Student: The target is a DUF2188 domain-containing protein from bacteria, possibly just one domain of it. The binder is a nanobody of 121 residues. Both are numbered sequentially along the chains shown.
Target sequence: MNKPNIHVVRKEDKWAVKRENVNGYAATFDTQADADECGRKLAKQDGVEFYLHGEDGSIRLRDSYGNDPRDVPG
Starting nanobody: QVQLQESGGGLEQPGGSLRLSCATSGVISSFEAVGWYRQAPGKQRELVATFTPNGFLNYADFVEGRFTISRDNAKNTVYLQMNGLRPEDTAVYYCHAQRLGGGGIESYHYWGQGTQVTVSS

Predicted complex (target, then binder):
Amino acid sequence: MNKPNIHVVRKEDKWAVKRENVNGYAATFDTQADADECGRKLAKQDGVEFYLHGEDGSIRLRDSYGNDPRDVPG
Amino acid sequence: QVQLQESGGGLEQPGGSLRLSCATSGVISSFEAVGWYRQAPGKQRELVATFTPNGFLNYADFVEGRFTISRDNAKNTVYLQMNGLRPEDTAVYYCHAQRLGGGGIESYHYWGQGTQVTVSS
């Protein structure tokens, strides 16, 4: 089973870290910076895409941590 | 050139339902996100619902389970099913699509012209 991508989204006056296709939030934070840090750590651990959303709900950036084709020493 | 065209707006009574459609000129999976925003007179445009092609769904808190976003990839069409309509849902509803540049930082936003939803008070 592929691990879900990670999103950071604005929710009311907080920021939530949410996995795709998983009910609920992995964590919530008072600041975007803290949610960003948490979400990136999870995305790196899982080797998945990380999406940071702005206050308007649109995607501000996507960072890819999955599928490194350079597993061969070079 | 990406083109988005909304339809399905209209006048409804409180508690009523409407289904909005957004026809896209591009393949839905080519966008990083597709969704709906709304703007009432004198207010800023606000998120209603979005999805990513990989299955992420994000609804604004005011939706409170009343609206459902969906898609038909074969028709390149995105839908918003709106149930339990309230007078405060009165707004122009815009279809929105977003692409990101190769580095995942640059944003390209595409908007339809909007469809009016009016819920009587």
Where does the binder sit?

Tutor: On a mixed surface. Target strands supply His7, Val9, Lys11, Lys18, Tyr51, His53 and Arg60 to Arg62, while loops add Glu12, Glu20, Asn21 and Asp56 to Ile59. So there are greasy patches, charges of both signs and exposed backbone. In the starting nanobody, CDR2 residue Phe56 lies against His7, Val9, Lys18, Glu20 and His53, CDR1 residue Glu32 forms a salt bridge with Arg62, and CDR3 runs along Ile59 and Arg62. The structures and the binding effects alike are computed, not measured, and could be wrong.

Student: Take the Phe56→Arg substitution in CDR2, together with Ser107→Thr in CDR3. What happens?

Tutor: This variant is predicted to diminish binding greatly, so the template stays as it is. Phe56 touches five target residues, and Ser107 hydrogen-bonds to the backbone of Ile59. The variant's modelled pose is too uncertain to say what replaces those contacts. One plausible reason is that Arg brings positive charge close to Lys18 and gives up an aromatic ring.

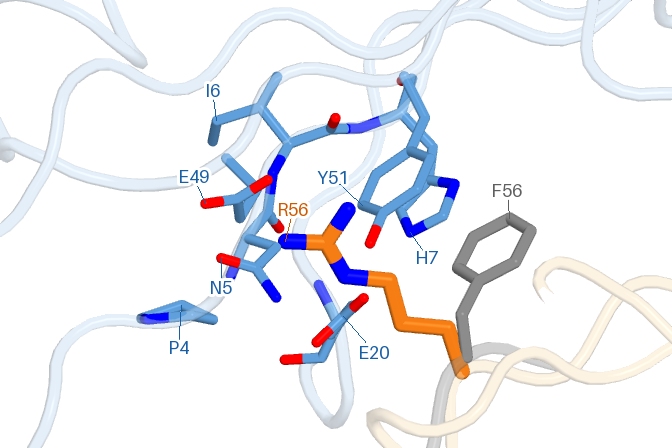
Phe56→Arg, with the old side chain in gray, the new one in orange and target residues, including His7, Glu20 and Tyr51, in blue. The close-ups each come from a single predicted structure, whose polar contacts are dashed; the text follows the consensus of the predictions, so the two can differ.

Student: What if position 56 stays aromatic, with Phe56→Trp, and Tyr59→Arg is added nearby in CDR2?

Tutor: Binding is again predicted to diminish, though less drastically, and the template is kept. Trp56 still covers His7, Val9, Lys18 and Glu20 but loses His53. Tyr59's backbone hydrogen bond to Lys11 disappears, and Arg59 finds no steady partner. Repulsion between Arg59 and Lys11 may contribute, but the two substitutions can't be separated.

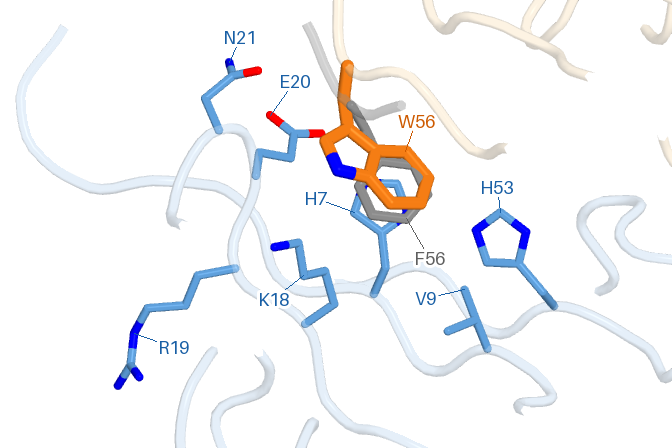
Phe56→Trp beside the target's His7, Val9, Lys18, Glu20 and His53.

Student: Next, two greasier residues: Ala33→Leu in CDR1 and Thr52→Ile in CDR2.

Tutor: The pair is predicted to diminish binding, so the template doesn't change. Ala33 only grazes Ile59, whereas Leu33 rests on Ser58. Thr52 sits near His7 and Glu20, and Ile52 settles against His7. Meanwhile Tyr37 loses its hydrogen bond to the backbone of Ser58, and Phe56 loses Glu20. Perhaps the added greasy contact doesn't repay those losses; which substitution is to blame stays open.

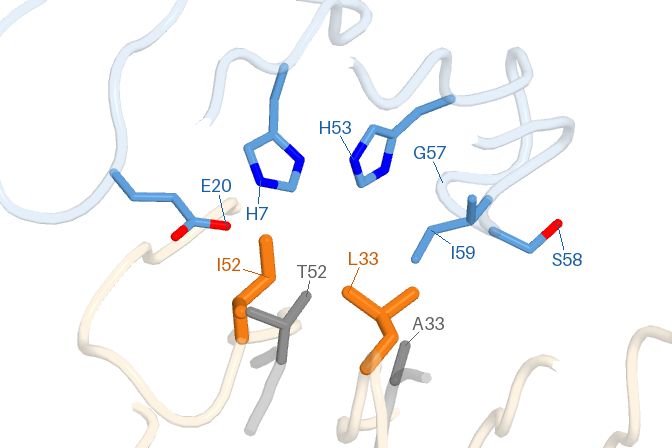
Thr52→Ile and Ala33→Leu, with the target's His7, Glu20, His53, Ser58 and Ile59.

Student: Does Tyr59 need its ring? Try Tyr59→Leu with Gly102→Tyr in CDR3.

Tutor: Predicted binding is about unchanged, and the template carries on without them. Leu59 keeps the hydrogen bond to Lys11, which comes from the binder's backbone and so can survive a new side chain. Gly102 lies near Arg62, but Tyr102 makes no steady contact there.

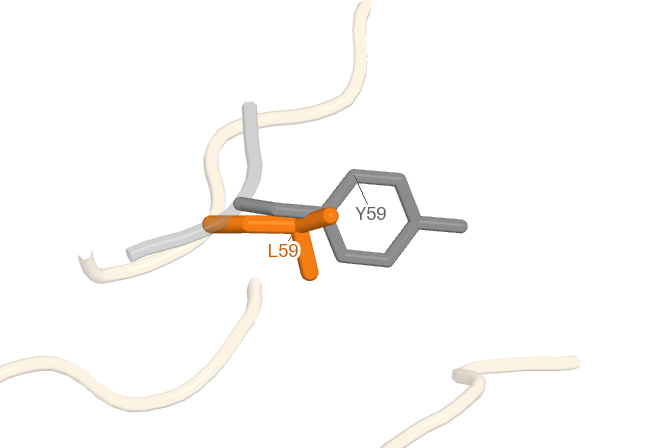
Tyr59→Leu, with no target residue close enough to be drawn.

Student: Now Glu32→Asp in CDR1, with Asn54→Thr in CDR2.

Tutor: This variant is predicted to boost binding, and it becomes the new template. Asp32 keeps the salt bridge with Arg62 but gives up Glu32's contact with Tyr51 and Ile59. Asn54 makes only loose contact, while Thr54 hydrogen-bonds to Glu20 and, through its backbone, to Asn21. Thr52 also gains a hydrogen bond to Glu20, and Gly55 a backbone-to-backbone one with Asn21. The new polar contacts around CDR2 probably help, though the pair was tried only together.

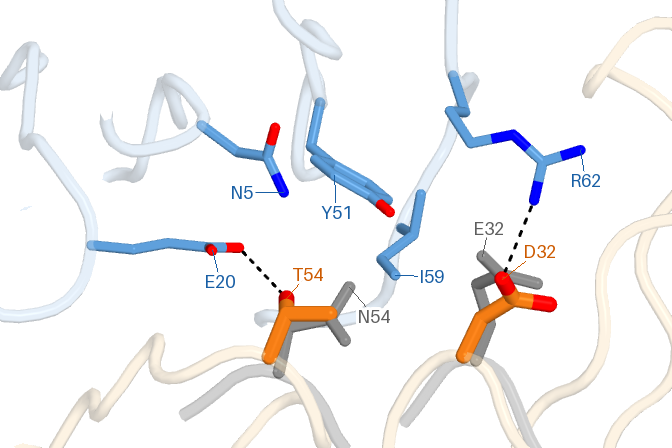
Glu32→Asp and Asn54→Thr, with the target's Asn5, Glu20, Tyr51, Ile59 and Arg62.

Student: Could Gly55→Lys in CDR2 and Leu100→Phe in CDR3 reach more of the target?

Tutor: They are predicted to diminish binding severely, and the template stands. Phe100 does reach further, touching Arg60 and Leu61 besides Leu100's partners, Ile59 and Arg62. But Lys55 loses Gly55's backbone hydrogen bond with Asn21, and Thr52 loses its bond to Glu20. Those polar losses may outweigh the broader contact.

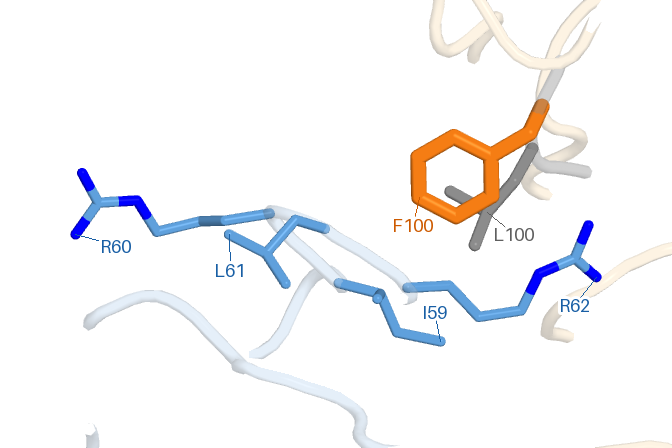
Leu100→Phe beside the target's Ile59, Arg60, Leu61 and Arg62.

Student: What about Thr52→Ser in CDR2 with Gly103→Asp in CDR3?

Tutor: Binding is predicted to get a boost, and this variant is the new template. The contacts don't readily explain it: Ser52 loses the hydrogen bond to Glu20 and merely sits nearby, and residue 103 stays only loosely in touch with Arg62. Asp103's negative charge near that positive side chain may help.

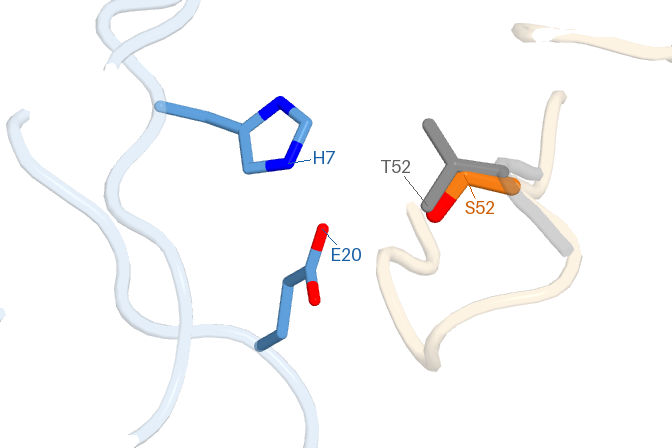
Thr52→Ser near the target's His7 and Glu20.

Student: Then Asp32→Tyr in CDR1, alongside Thr54→Ser in CDR2?

Tutor: That variant is predicted to diminish binding, so it isn't adopted. Tyr32 lies against Tyr51 and Arg62 but can't replace Asp32's salt bridge with Arg62. Ser54 keeps its bond to Glu20 and loses the backbone one to Asn21, and Gly101 loses its backbone bond to Arg62. The missing negative charge is a likely factor, not a proven one.

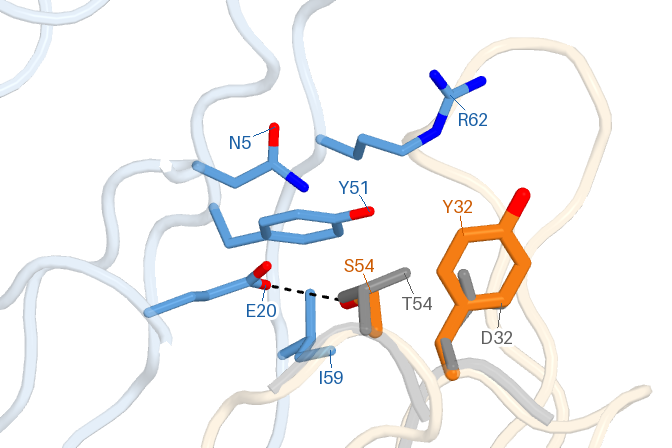
Asp32→Tyr and Thr54→Ser, with the target's Glu20, Tyr51 and Arg62 among the residues drawn.

Student: Let me return to Phe56→Trp, this time with Tyr59→His.

Tutor: The drop in predicted binding is large, and the template remains. Yet Trp56 touches the same five residues as Phe56, and His59 keeps the backbone bond to Lys11. The contacts simply don't account for this result.

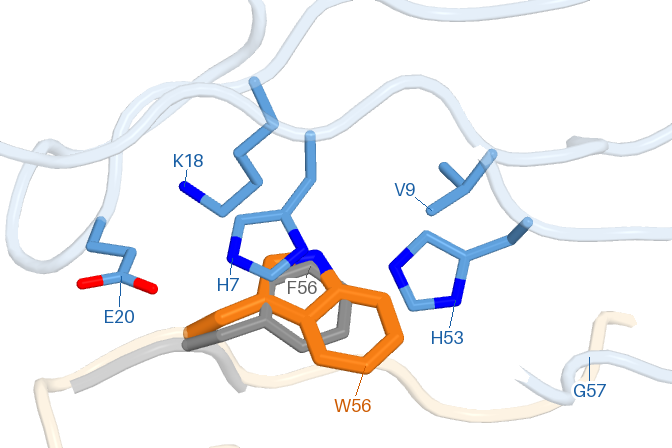
Phe56→Trp with the target's His7, Val9, Lys18, Glu20 and His53.

Student: And two modest swaps, Thr54→Ser in CDR2 and Leu100→Ile in CDR3?

Tutor: Hardly any change is predicted, and the template is retained. Ser54 keeps both hydrogen bonds, to Glu20 and Asn21. Ile100 still covers Ile59 and Arg62 and adds a backbone bond to Arg62. Similar size and polarity probably explain why the swaps are tolerated.

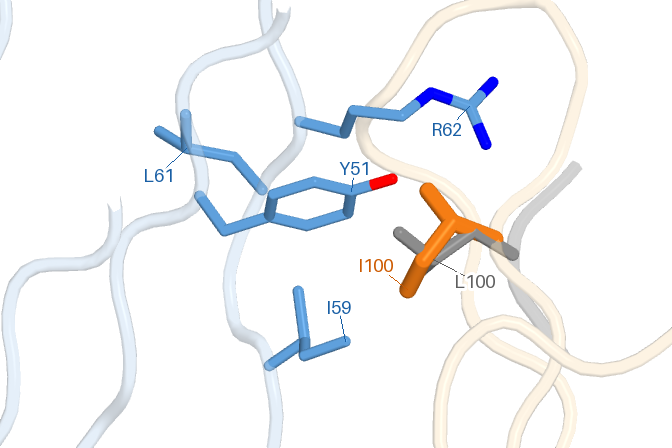
Leu100→Ile beside the target's Tyr51, Ile59, Leu61 and Arg62.

Student: How does CDR2 take Ser52→Gly plus Gly55→Pro?

Tutor: Badly: binding is predicted to diminish a great deal, and the template holds. Ser52's loose contact with Glu20 goes. Pro55 touches Asn21 but loses Gly55's backbone bond to it, and Thr54 loses its own. Proline's stiffness may disturb this stretch of backbone.

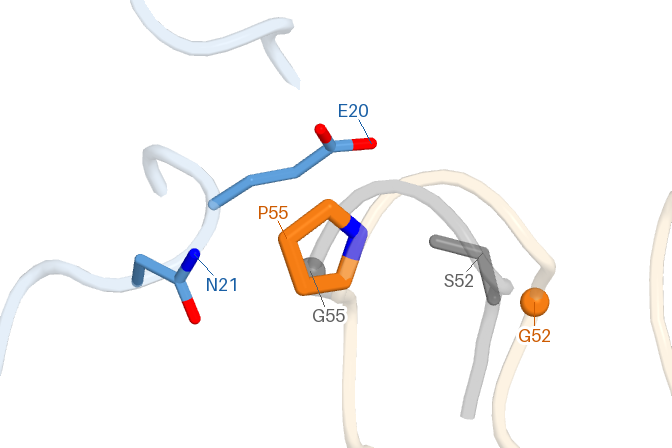
Gly55→Pro and Ser52→Gly near the target's Glu20 and Asn21.

Student: Since Glu20 and Glu49 are acidic, consider Thr54→Lys, with Tyr59→Trp.

Tutor: Even so, the variant is predicted to diminish binding, and the template is unchanged. Lys54 forms a salt bridge with Glu49, but Thr54's bonds to Glu20 and Asn21 are gone. Trp59 keeps the backbone bond to Lys11. One new charge pair may not repay two lost hydrogen bonds.

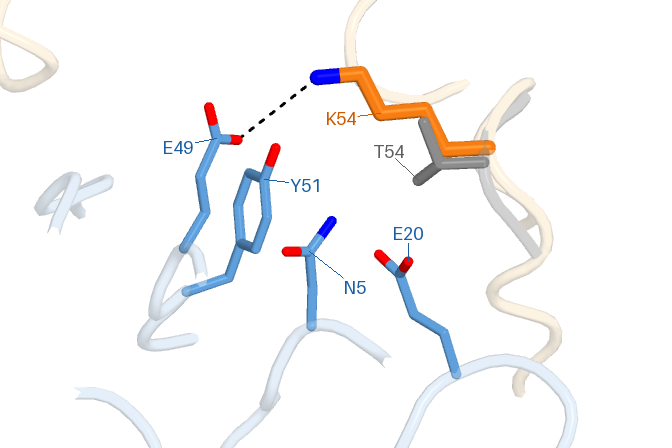
Thr54→Lys with the target's Asn5, Glu20, Glu49 and Tyr51.

Student: Ser52→Asn in CDR2 and Gly104→Val in CDR3?

Tutor: A large loss of binding is predicted, so the template persists. Asn52 gains a hydrogen bond to Glu20, but Val104 loses Gly104's backbone-to-backbone bond with Arg62. Gly55's bond with Asn21 and Gly101's with Arg62 vanish too. Val's bulk may not suit this spot.

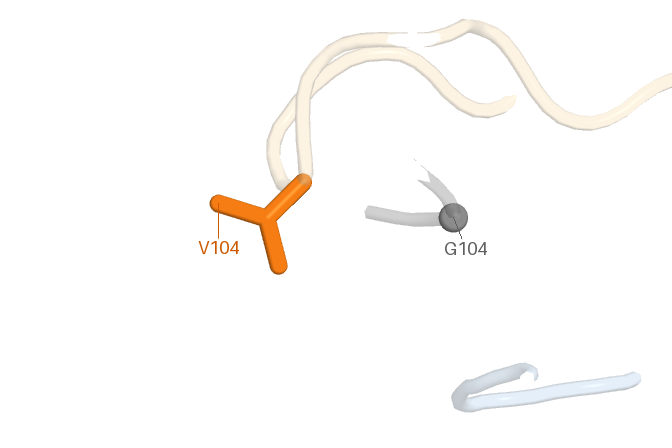
Gly104→Val, with no target residue close enough to be drawn.

Student: Would a smaller ring do at 56? Try Phe56→His with Asp103→Ser in CDR3.

Tutor: Binding is predicted to diminish sharply, and the template survives. His56 touches only His7 and Glu20, losing Val9, Lys18 and His53. Ser103 stays loosely near Arg62, without Asp103's charge. The smaller, more polar ring probably fills the site less well, though losing Asp103 may matter too.

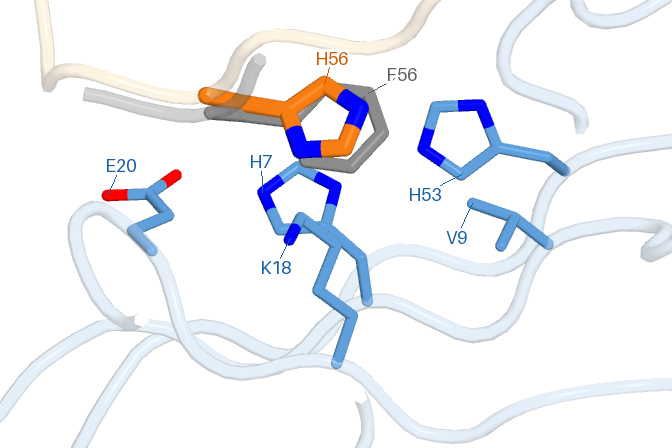
Phe56→His with the target's His7, Val9, Lys18, Glu20 and His53.

Student: Ala33→Leu again, now with Asn58→Leu in CDR2?

Tutor: This time a boost in binding is predicted, and the variant becomes the template. Leu33 covers His53, Ser58 and Ile59. Leu58 swaps Asn58's hydrogen bond to Lys11 for contact with Val9. Tyr37's bond to Ser58 and Tyr59's to Lys11 are lost, so greasy contact may be worth more here than those bonds.

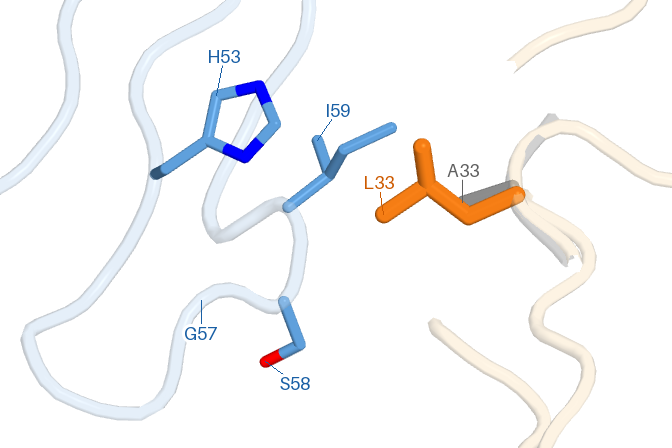
Ala33→Leu with the target's His53, Gly57, Ser58 and Ile59.

Student: Can Leu33 be trimmed, as Leu33→Val, with Gly55→Ala?

Tutor: The prediction is a large loss of binding, and the template stays. Val33 reaches only Ile59. Ala55 keeps the backbone bond with Asn21, but Thr54 loses its own, while Tyr37 regains Ser58. Val's shorter reach is a plausible cause, not an isolated one.

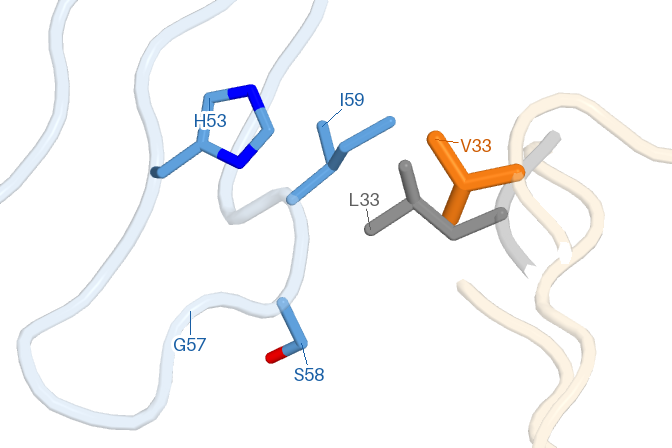
Leu33→Val with the target's His53, Gly57, Ser58 and Ile59.

Student: So which design comes out best?

Tutor: The one carrying Glu32→Asp, Ala33→Leu, Thr52→Ser, Asn54→Thr, Asn58→Leu and Gly103→Asp. It is predicted to bind far better than the starting nanobody.
Final nanobody: QVQLQESGGGLEQPGGSLRLSCATSGVISSFDLVGWYRQAPGKQRELVATFSPTGFLLYADFVEGRFTISRDNAKNTVYLQMNGLRPEDTAVYYCHAQRLGGDGIESYHYWGQGTQVTVSS

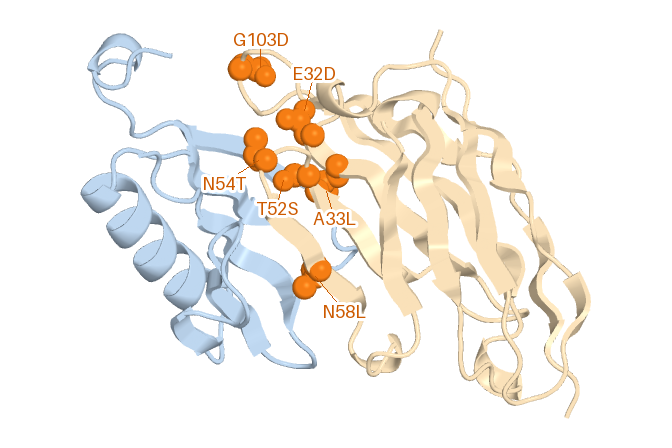
The whole final complex, with the target in pale blue, the binder in pale orange and the side chains that differ from the start as orange spheres.

Student: What does this target want from a binder, then?

Tutor: The predictions favor Phe at 56, over His7, Val9, Lys18, Glu20 and His53; every variant with Arg, Trp or His there fares worse, always with a second substitution present. They favor Leu at 33 and 58, against Ile59 and Val9, though Leu33 did poorly beside Ile52. At 54, a small hydroxyl residue, Thr or Ser, suits Glu20 and Asn21 better than Lys appears to. Gly55 and Gly104 are best left alone, since each replacement tried came with a large predicted loss.

At 100, Leu or Ile seems enough. Acidic residues at 32 and 103 suit the neighborhood of Arg62, but that is tentative: the final model shows no steady contact for Asp32. Position 59 tolerates Leu, while Arg, His and Trp appear only in weaker pairs. Above all, avoid trading CDR2's backbone bonds to Asn21 for extra bulk or charge.